# An antibody Fv against a Campylobacter metal-transporting ATPase

The binder covered a helix rich in acidic and polar side chains, together with neighboring hydrophobic strand residues near the target's C-terminus. The target was the cadmium, zinc and cobalt-transporting ATPase of Campylobacter, possibly just one domain of it.

Target sequence: MCKKFTLKNLECANCASKMEEQISKINGVQSVSINFITTKMKLNYDENMEDEILNRCQSIISKIEPNTIMEIL

Starting Fv: VH: QVQLQETGGGLVQPGGSMKISCVTSGFTDNIDWMSWVRQSPGKGLEWVAEIQSKPYGYTTYYAPSVKGRFTVSRDDSQNMVYLQMNNLRAEDTGIYYCAQVNVILRSMRYWGQGTTVTVSS VL: DIVLTQTPLTLPVSPGQRATISCRASQSVLKGSTTYLNWYQQKPGQPPKLLVHANNRRYSGVPARFSGSGSGTDFTLTIHPVEPEDFATYYCQQTVKNPYTFGGGTKLEIK

Here is the predicted structure of the unmutated complex.
Amino acid sequence: MCKKFTLKNLECANCASKMEEQISKINGVQSVSINFITTKMKLNYDENMEDEILNRCQSIISKIEPNTIMEIL
Amino acid sequence: QVQLQETGGGLVQPGGSMKISCVTSGFTDNIDWMSWVRQSPGKGLEWVAEIQSKPYGYTTYYAPSVKGRFTVSRDDSQNMVYLQMNNLRAEDTGIYYCAQVNVILRSMRYWGQGTTVTVSS
Amino acid sequence: DIVLTQTPLTLPVSPGQRATISCRASQSVLKGSTTYLNWYQQKPGQPPKLLVHANNRRYSGVPARFSGSGSGTDFTLTIHPVEPEDFATYYCQQTVKNPYTFGGGTKLEIK
């Protein structure tokens, strides 16, 4: 499964790199890329774990940069 | 293991007030949105209220049938969600569930067992 | 508000047969690339259980005999083959906009 997201209020490039690193370690995530300039995230993941993976992504994002909100494109 | 448990239901007269609670456990953080959903014989399931999590500004939403009478709130330090119900009517009678809402997919994957609210003379 | 109309209200079937449950929305439930249409199963004395989210995505651990499909405003839950444990009430739900709304339910009954 491949999905694209906007990261609203993403304001810190180091935070984006930390998010990318931690999200890449989620069980069932195959790849992740965050473009700080466009504020876009591309995620490839196991569709059978979609509910857990997407909720975990927002949890990681919020711990790193509390005002950053992940939205499906 | 994720668990939700509602408490505080019971019998109340029309025009009365009641506060019901939902305790959550087994969550790793408080990212989830929380909704109240009620069910009555003959009416099926009705979404009542939602409170969003801290990153979403603790924003609240209400069904038109309860807006102005009900208030949802949460206390993340105690893992509690509350529903204050005022000016209760017979049509508010039902089983009240709290449910966890996935913040991305907006599906309700975890539900409590419900607490019964009966509004009757 | 988005009204969800489920048909039939009662669906008698025998185990091993196909059950088809319809949910029609009064407005689109699509936002961006996501269809915010969920399906739940409820047995007496129990809370609802999530079966399908985003129209056609089975929730983790849900048997493959449950499938969601549809587009626009017309959606279907199919159960094939029906097993004895599947006799229950099924609800569709939209979460594209507040207020979230549920269909009226479809009771799957043994024929």

All structures and outcomes were computed, not measured, with each sequence change judged by how a prediction model rated the interface.

HC and LC mark the binder's heavy and light chains, each numbered sequentially rather than by an antibody scheme. Each mutant was built on and compared with the working design, the best one up to that point.

## HC I31F and LC S60K

HC I31F in CDR-H1, with LC S60K in CDR-L2, scored far below the starting design. Isoleucine had rested against target Q58 and S59, whereas phenylalanine kept only S59, and LC K60 found no lasting partner. HC D32 also lost its hydrogen bond to target N55. The ring may have displaced the loop, though neither substitution was tested alone.

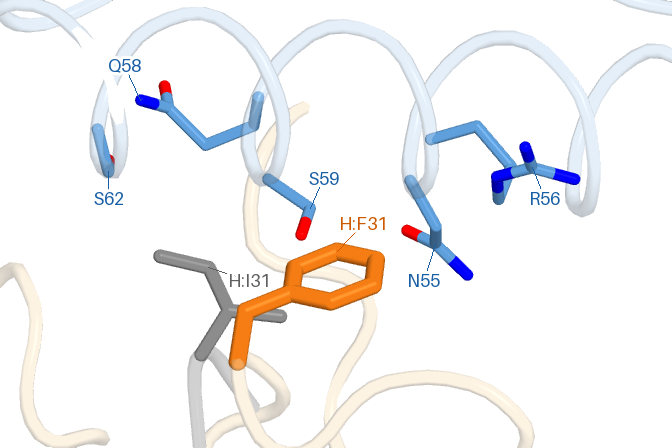
HC I31F near target N55, Q58 and S59, with the old side chain gray, the new one orange and target residues blue. Each close-up shows one of several predicted models, with close polar atoms joined by dashes; the text goes by what most predictions agree on, which may be fewer bonds.

## HC L105Y with LC S33Y, T34F and R57H

Combining HC L105Y (CDR-H3), LC S33Y and T34F (CDR-L1) and LC R57H (CDR-L2) greatly reduced predicted binding. The model could not place this mutant reliably. Previously, HC L105 had lain against target E50, D51 and L54, and LC R57 had formed salt bridges with target E47 and E50. Added bulk or lost charge could each have been responsible.

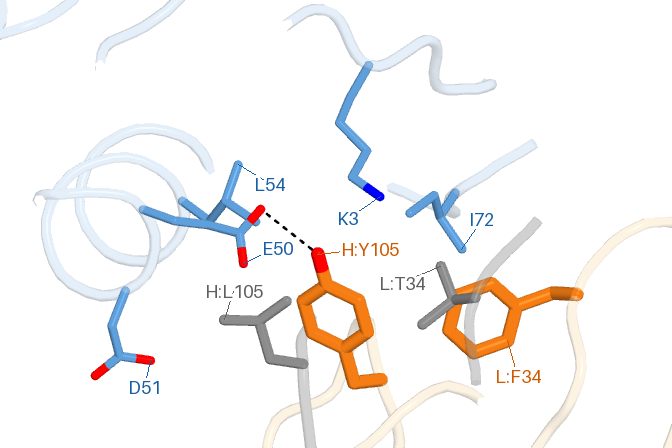
HC L105Y and LC T34F beside target K3, E50, D51, L54 and I72.

## HC I31V and I104V

With HC I31V and, in CDR-H3, HC I104V, the Fv was predicted to bind far worse. HC V104 still met target L54, M70 and I72, but HC V31 no longer reached target Q58, and LC R57 lost its salt bridge to target E47. Valine is one carbon shorter than isoleucine, so looser packing at either position was a possible cause.

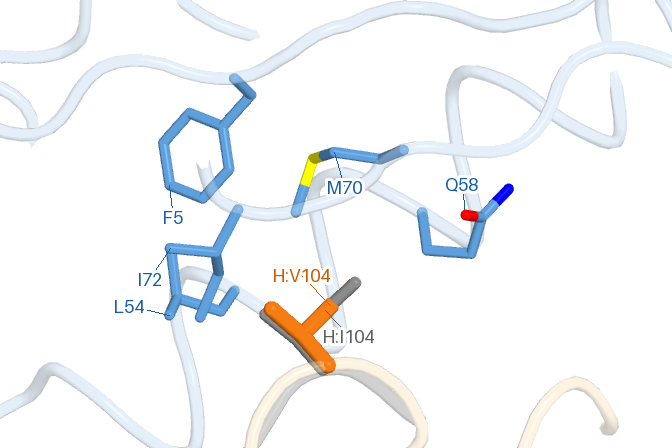
HC I104V among target F5, L54, Q58, M70 and I72.

## HC D32Y

HC D32Y, alone in CDR-H1, was strongly disfavored by the calculation. Aspartate had hydrogen-bonded to target N55, while tyrosine merely leaned on it. HC N102 also lost its bond to the backbone of target D51, suggesting that the ring disturbed the neighboring loop.

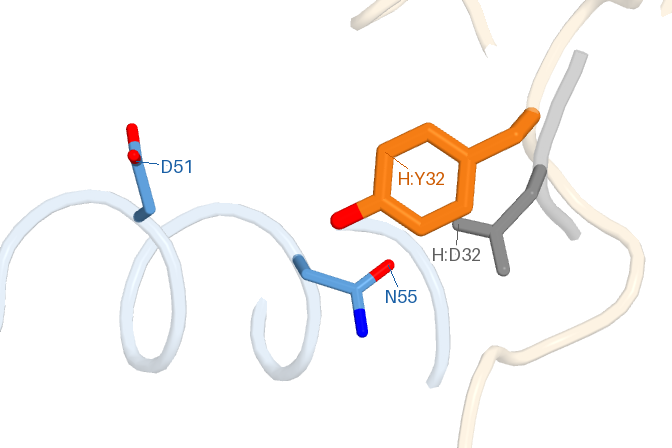
HC D32Y next to target D51 and N55.

## HC Y56I and LC Y36F

HC Y56I in CDR-H2 and LC Y36F in CDR-L1 made a much poorer predicted binder. No dependable complex emerged. HC Y56 had hydrogen-bonded to target Q58 and packed against Q58 and I69, while LC Y36 had no persistent contact, making the HC substitution the likelier cause.

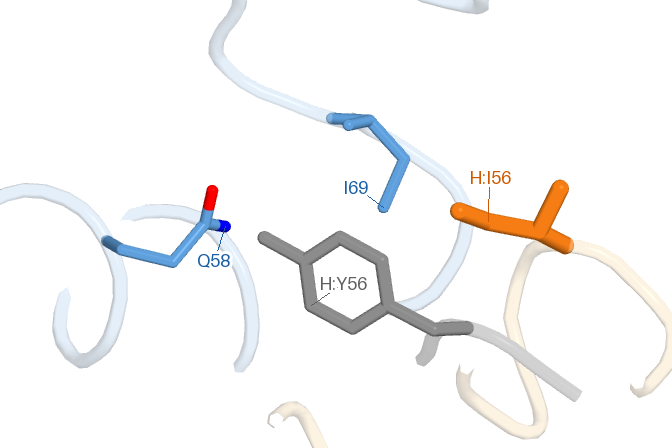
HC Y56I with target Q58 and I69.

## HC Y56N

HC Y56N by itself scored far below the working design. Again the binding geometry was uncertain. Asparagine can form hydrogen bonds, but probably lacked the reach and broad surface with which tyrosine engaged both target Q58 and I69.

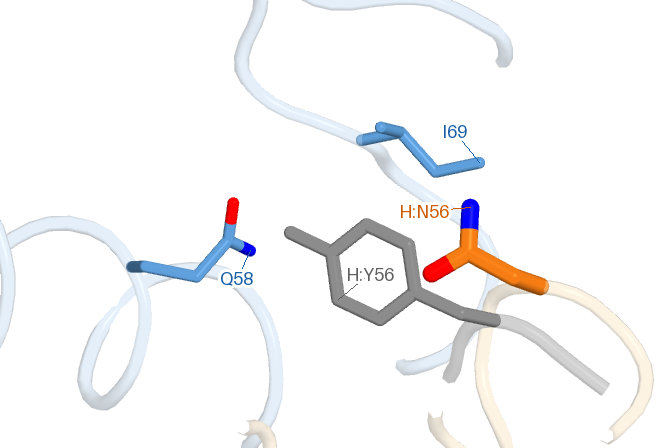
HC Y56N with target Q58 and I69.

## HC D32N and LC K97E

HC D32N, paired with LC K97E in CDR-L3, improved predicted binding, and both were carried forward. The amide kept the hydrogen bond to target N55, and HC R109 gained one to the same residue. LC position 97 made no steady contact before or after. Removing a negative charge near an acidic helix may have helped, although that effect was not isolated.

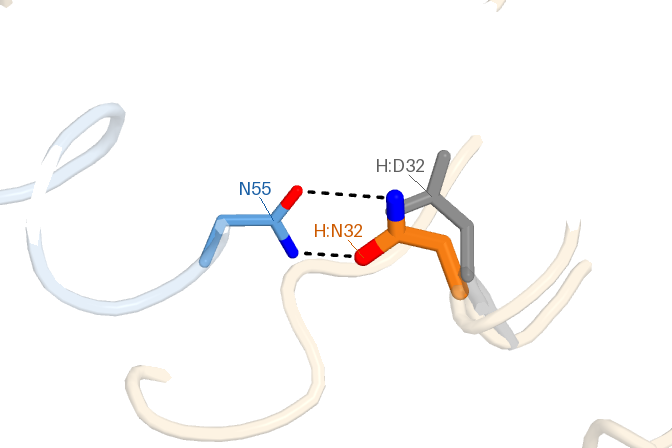
HC D32N beside target N55.

## HC N102H

HC N102H in CDR-H3 scored above the working design and was kept. Histidine preserved the hydrogen bond to the backbone of target D51, giving up the bond to its side chain while packing against D51, L54 and N55. A polar ring apparently covered more of the helix, outweighing the LC contacts lost with target E50 and D51.

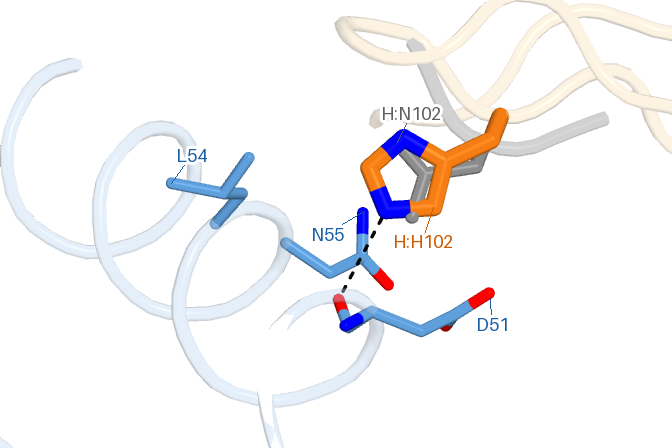
HC N102H against target D51, L54 and N55.

## HC S107K with LC T34N, N56S and N98Y

The mutant carrying HC S107K (CDR-H3), LC T34N (CDR-L1), LC N56S (CDR-L2) and LC N98Y (CDR-L3) was predicted to bind better and became the working design. HC K107 formed a salt bridge with target D51, where serine had no partner. LC N34 settled against target I72, which threonine had only grazed. The other substitutions made no lasting contact, and no single change could be credited.

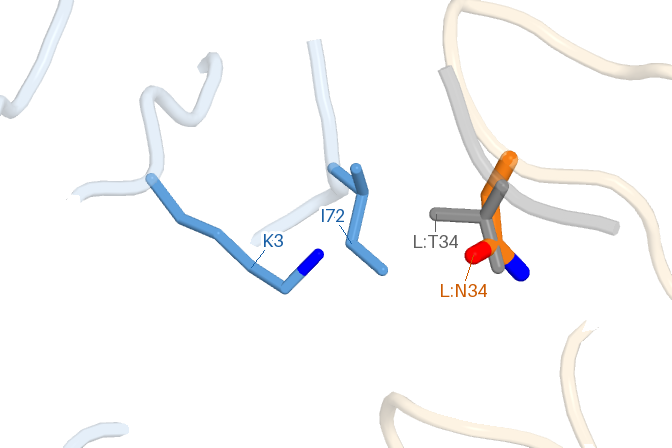
LC T34N near target K3 and I72.

## HC R109K

HC R109K in CDR-H3 left predicted binding essentially unchanged and was not adopted. Lysine kept the salt bridge to target D51 but lost arginine's salt bridge to E52 and hydrogen bond to N55. Those extra links were evidently dispensable here.

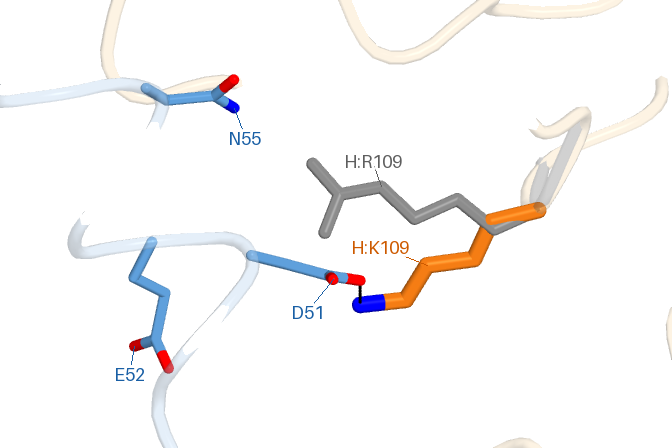
HC R109K facing target D51, E52 and N55.

## HC D29Y and LC Y36W

HC D29Y in CDR-H1 with LC Y36W scored about level with the working design, which stayed in place. Tyrosine exchanged a hydrogen bond to target S59 for a bond and packing with R56. Tryptophan pressed more fully against target I72. Both rings were accommodated, without a net gain.

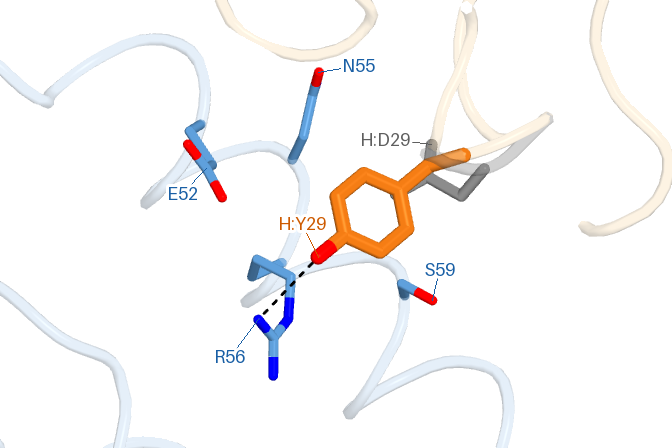
HC D29Y near target E52, N55, R56 and S59.

## HC N32W, Y56L and V103L with LC R57K

Together, HC N32W, Y56L and V103L and LC R57K were heavily disfavored by the calculation. HC W32 lost hold of target N55, and HC L56 touched target I69 but could not hydrogen-bond to Q58. HC L103 in CDR-H3 gained packing on target Q58, while LC K57 kept the salt bridge to target E50. The lost hydrogen bonds were the likeliest explanation, consistent with the earlier single substitutions.

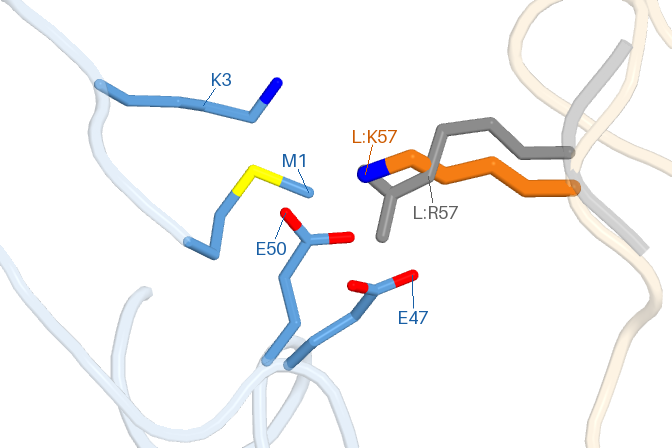
LC R57K near target M1, K3, E47 and E50.

## HC V103A and LC S33K

Predicted binding was about the same with HC V103A and LC S33K, and neither was retained. Valine had only brushed target N55, so alanine gave up little. LC K33 lost serine's hydrogen bonds to the backbone of target L73, but LC N34 picked one up, perhaps compensating.

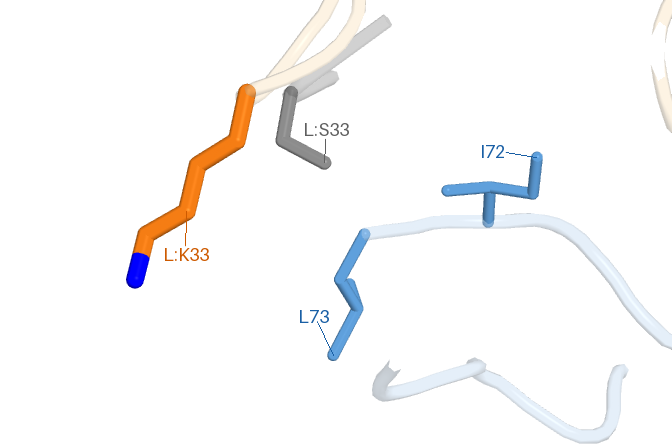
LC S33K beside target I72 and L73.

## HC N32R and H102N

HC N32R with the reversion HC H102N was a far poorer predicted binder. HC R32 made no steady contact. HC N102 bonded to target D51 but lacked histidine's packing and its bond to target N55, and HC K107 lost its salt bridge to D51. Both substitutions loosened the hold on target N55, which probably contributed.

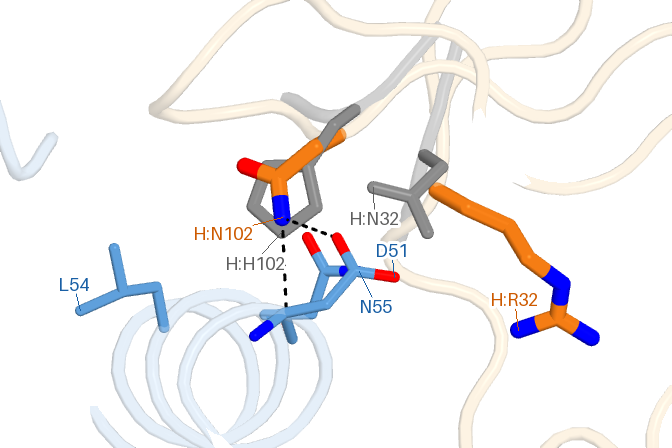
HC H102N and N32R around target D51, L54 and N55.

## HC K107M and LC E97Q

HC K107M plus LC E97Q neither raised nor lowered predicted binding appreciably, so the working design stood. Methionine replaced the salt bridge to target D51 with packing, while HC H102 gained a hydrogen bond to that residue. LC position 97 still had no stable partner.

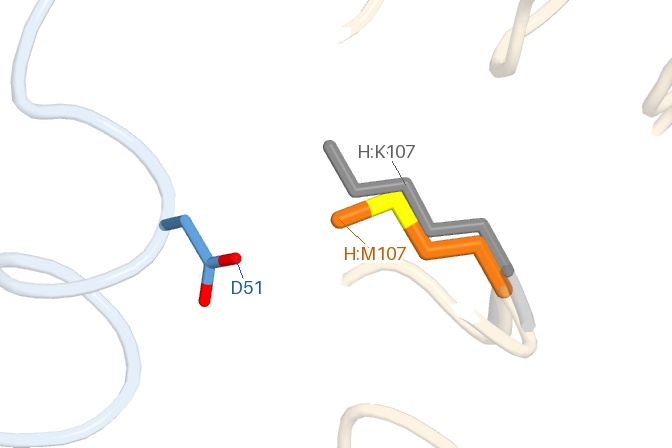
HC K107M beside target D51.

## HC N32T and LC S33L

HC N32T with LC S33L was predicted to bind worse. Threonine, shorter than asparagine, scarcely reached target N55. Leucine packed against target L73 in place of serine's hydrogen bonds. Because LC position 33 had tolerated lysine in another mutant, the HC substitution was the stronger suspect.

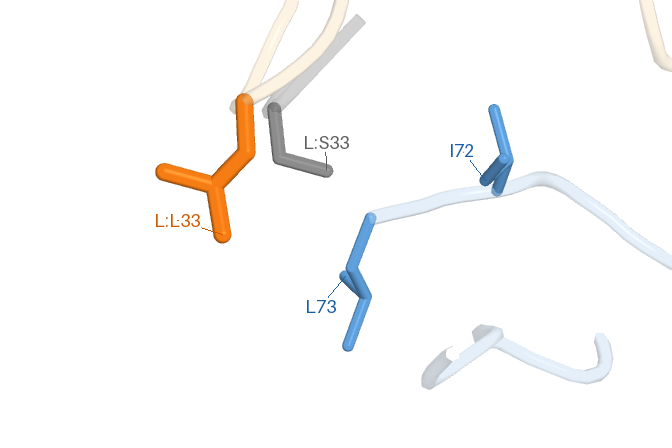
LC S33L next to target I72 and L73.

## HC K107M

HC K107M on its own scored on a par with the working design and was not kept. Methionine made only slight contact with target D51, and HC H102 again added a hydrogen bond there. The lysine salt bridge was therefore replaceable, and probably did not alone explain the gain seen when it was introduced.

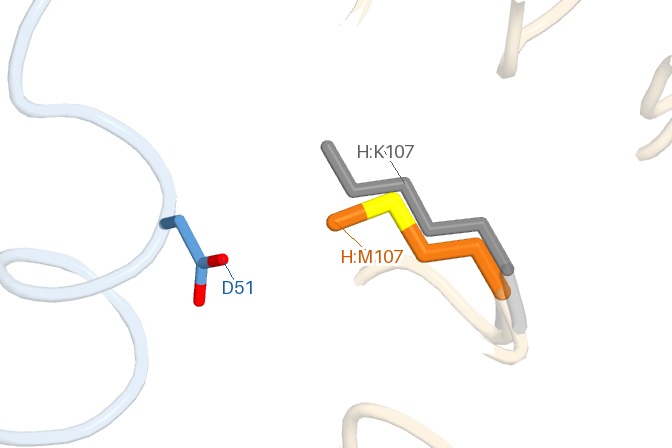
HC K107M with target D51.

## The final design

The best design carried HC D32N, N102H and S107K with LC T34N, N56S, K97E and N98Y. It scored far above the start, and its interface was modelled with confidence.

Final Fv: VH: QVQLQETGGGLVQPGGSMKISCVTSGFTDNINWMSWVRQSPGKGLEWVAEIQSKPYGYTTYYAPSVKGRFTVSRDDSQNMVYLQMNNLRAEDTGIYYCAQVHVILRKMRYWGQGTTVTVSS VL: DIVLTQTPLTLPVSPGQRATISCRASQSVLKGSNTYLNWYQQKPGQPPKLLVHANSRRYSGVPARFSGSGSGTDFTLTIHPVEPEDFATYYCQQTVEYPYTFGGGTKLEIK

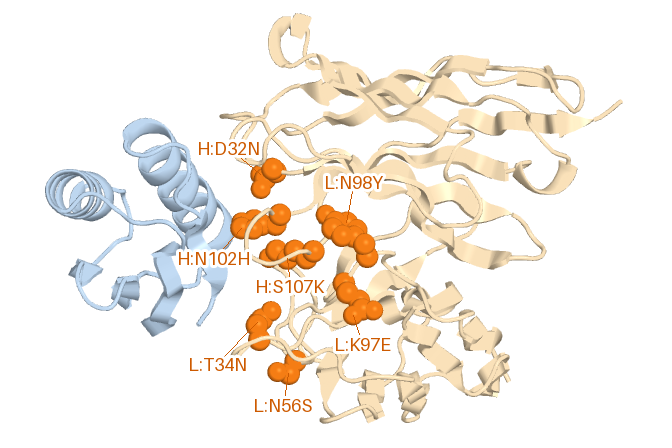
The whole final complex, with the target pale blue, the binder pale orange and side chains that differ from the start as orange spheres.

## What this target wants from a binder

The predictions favored a close polar fit around target D51 and N55, with a small hydrogen-bonding residue such as asparagine at HC 32 and histidine at HC 102. They also favored tyrosine at HC 56, spanning target Q58 and I69.

The best design kept HC I31 against the helix, HC I104 on target L54, M70 and I72, and HC L105 on target E50 and L54, although these positions were only changed alongside others. Positive side chains at HC 109 and LC 57 complemented target D51 and E50, while the charge at HC 107 was optional.

The calculations argued against bulky residues at HC 32 and against replacing HC Y56. Mutants that resized the hydrophobic side chains at HC 31, 104 or 105 also fared poorly in the model.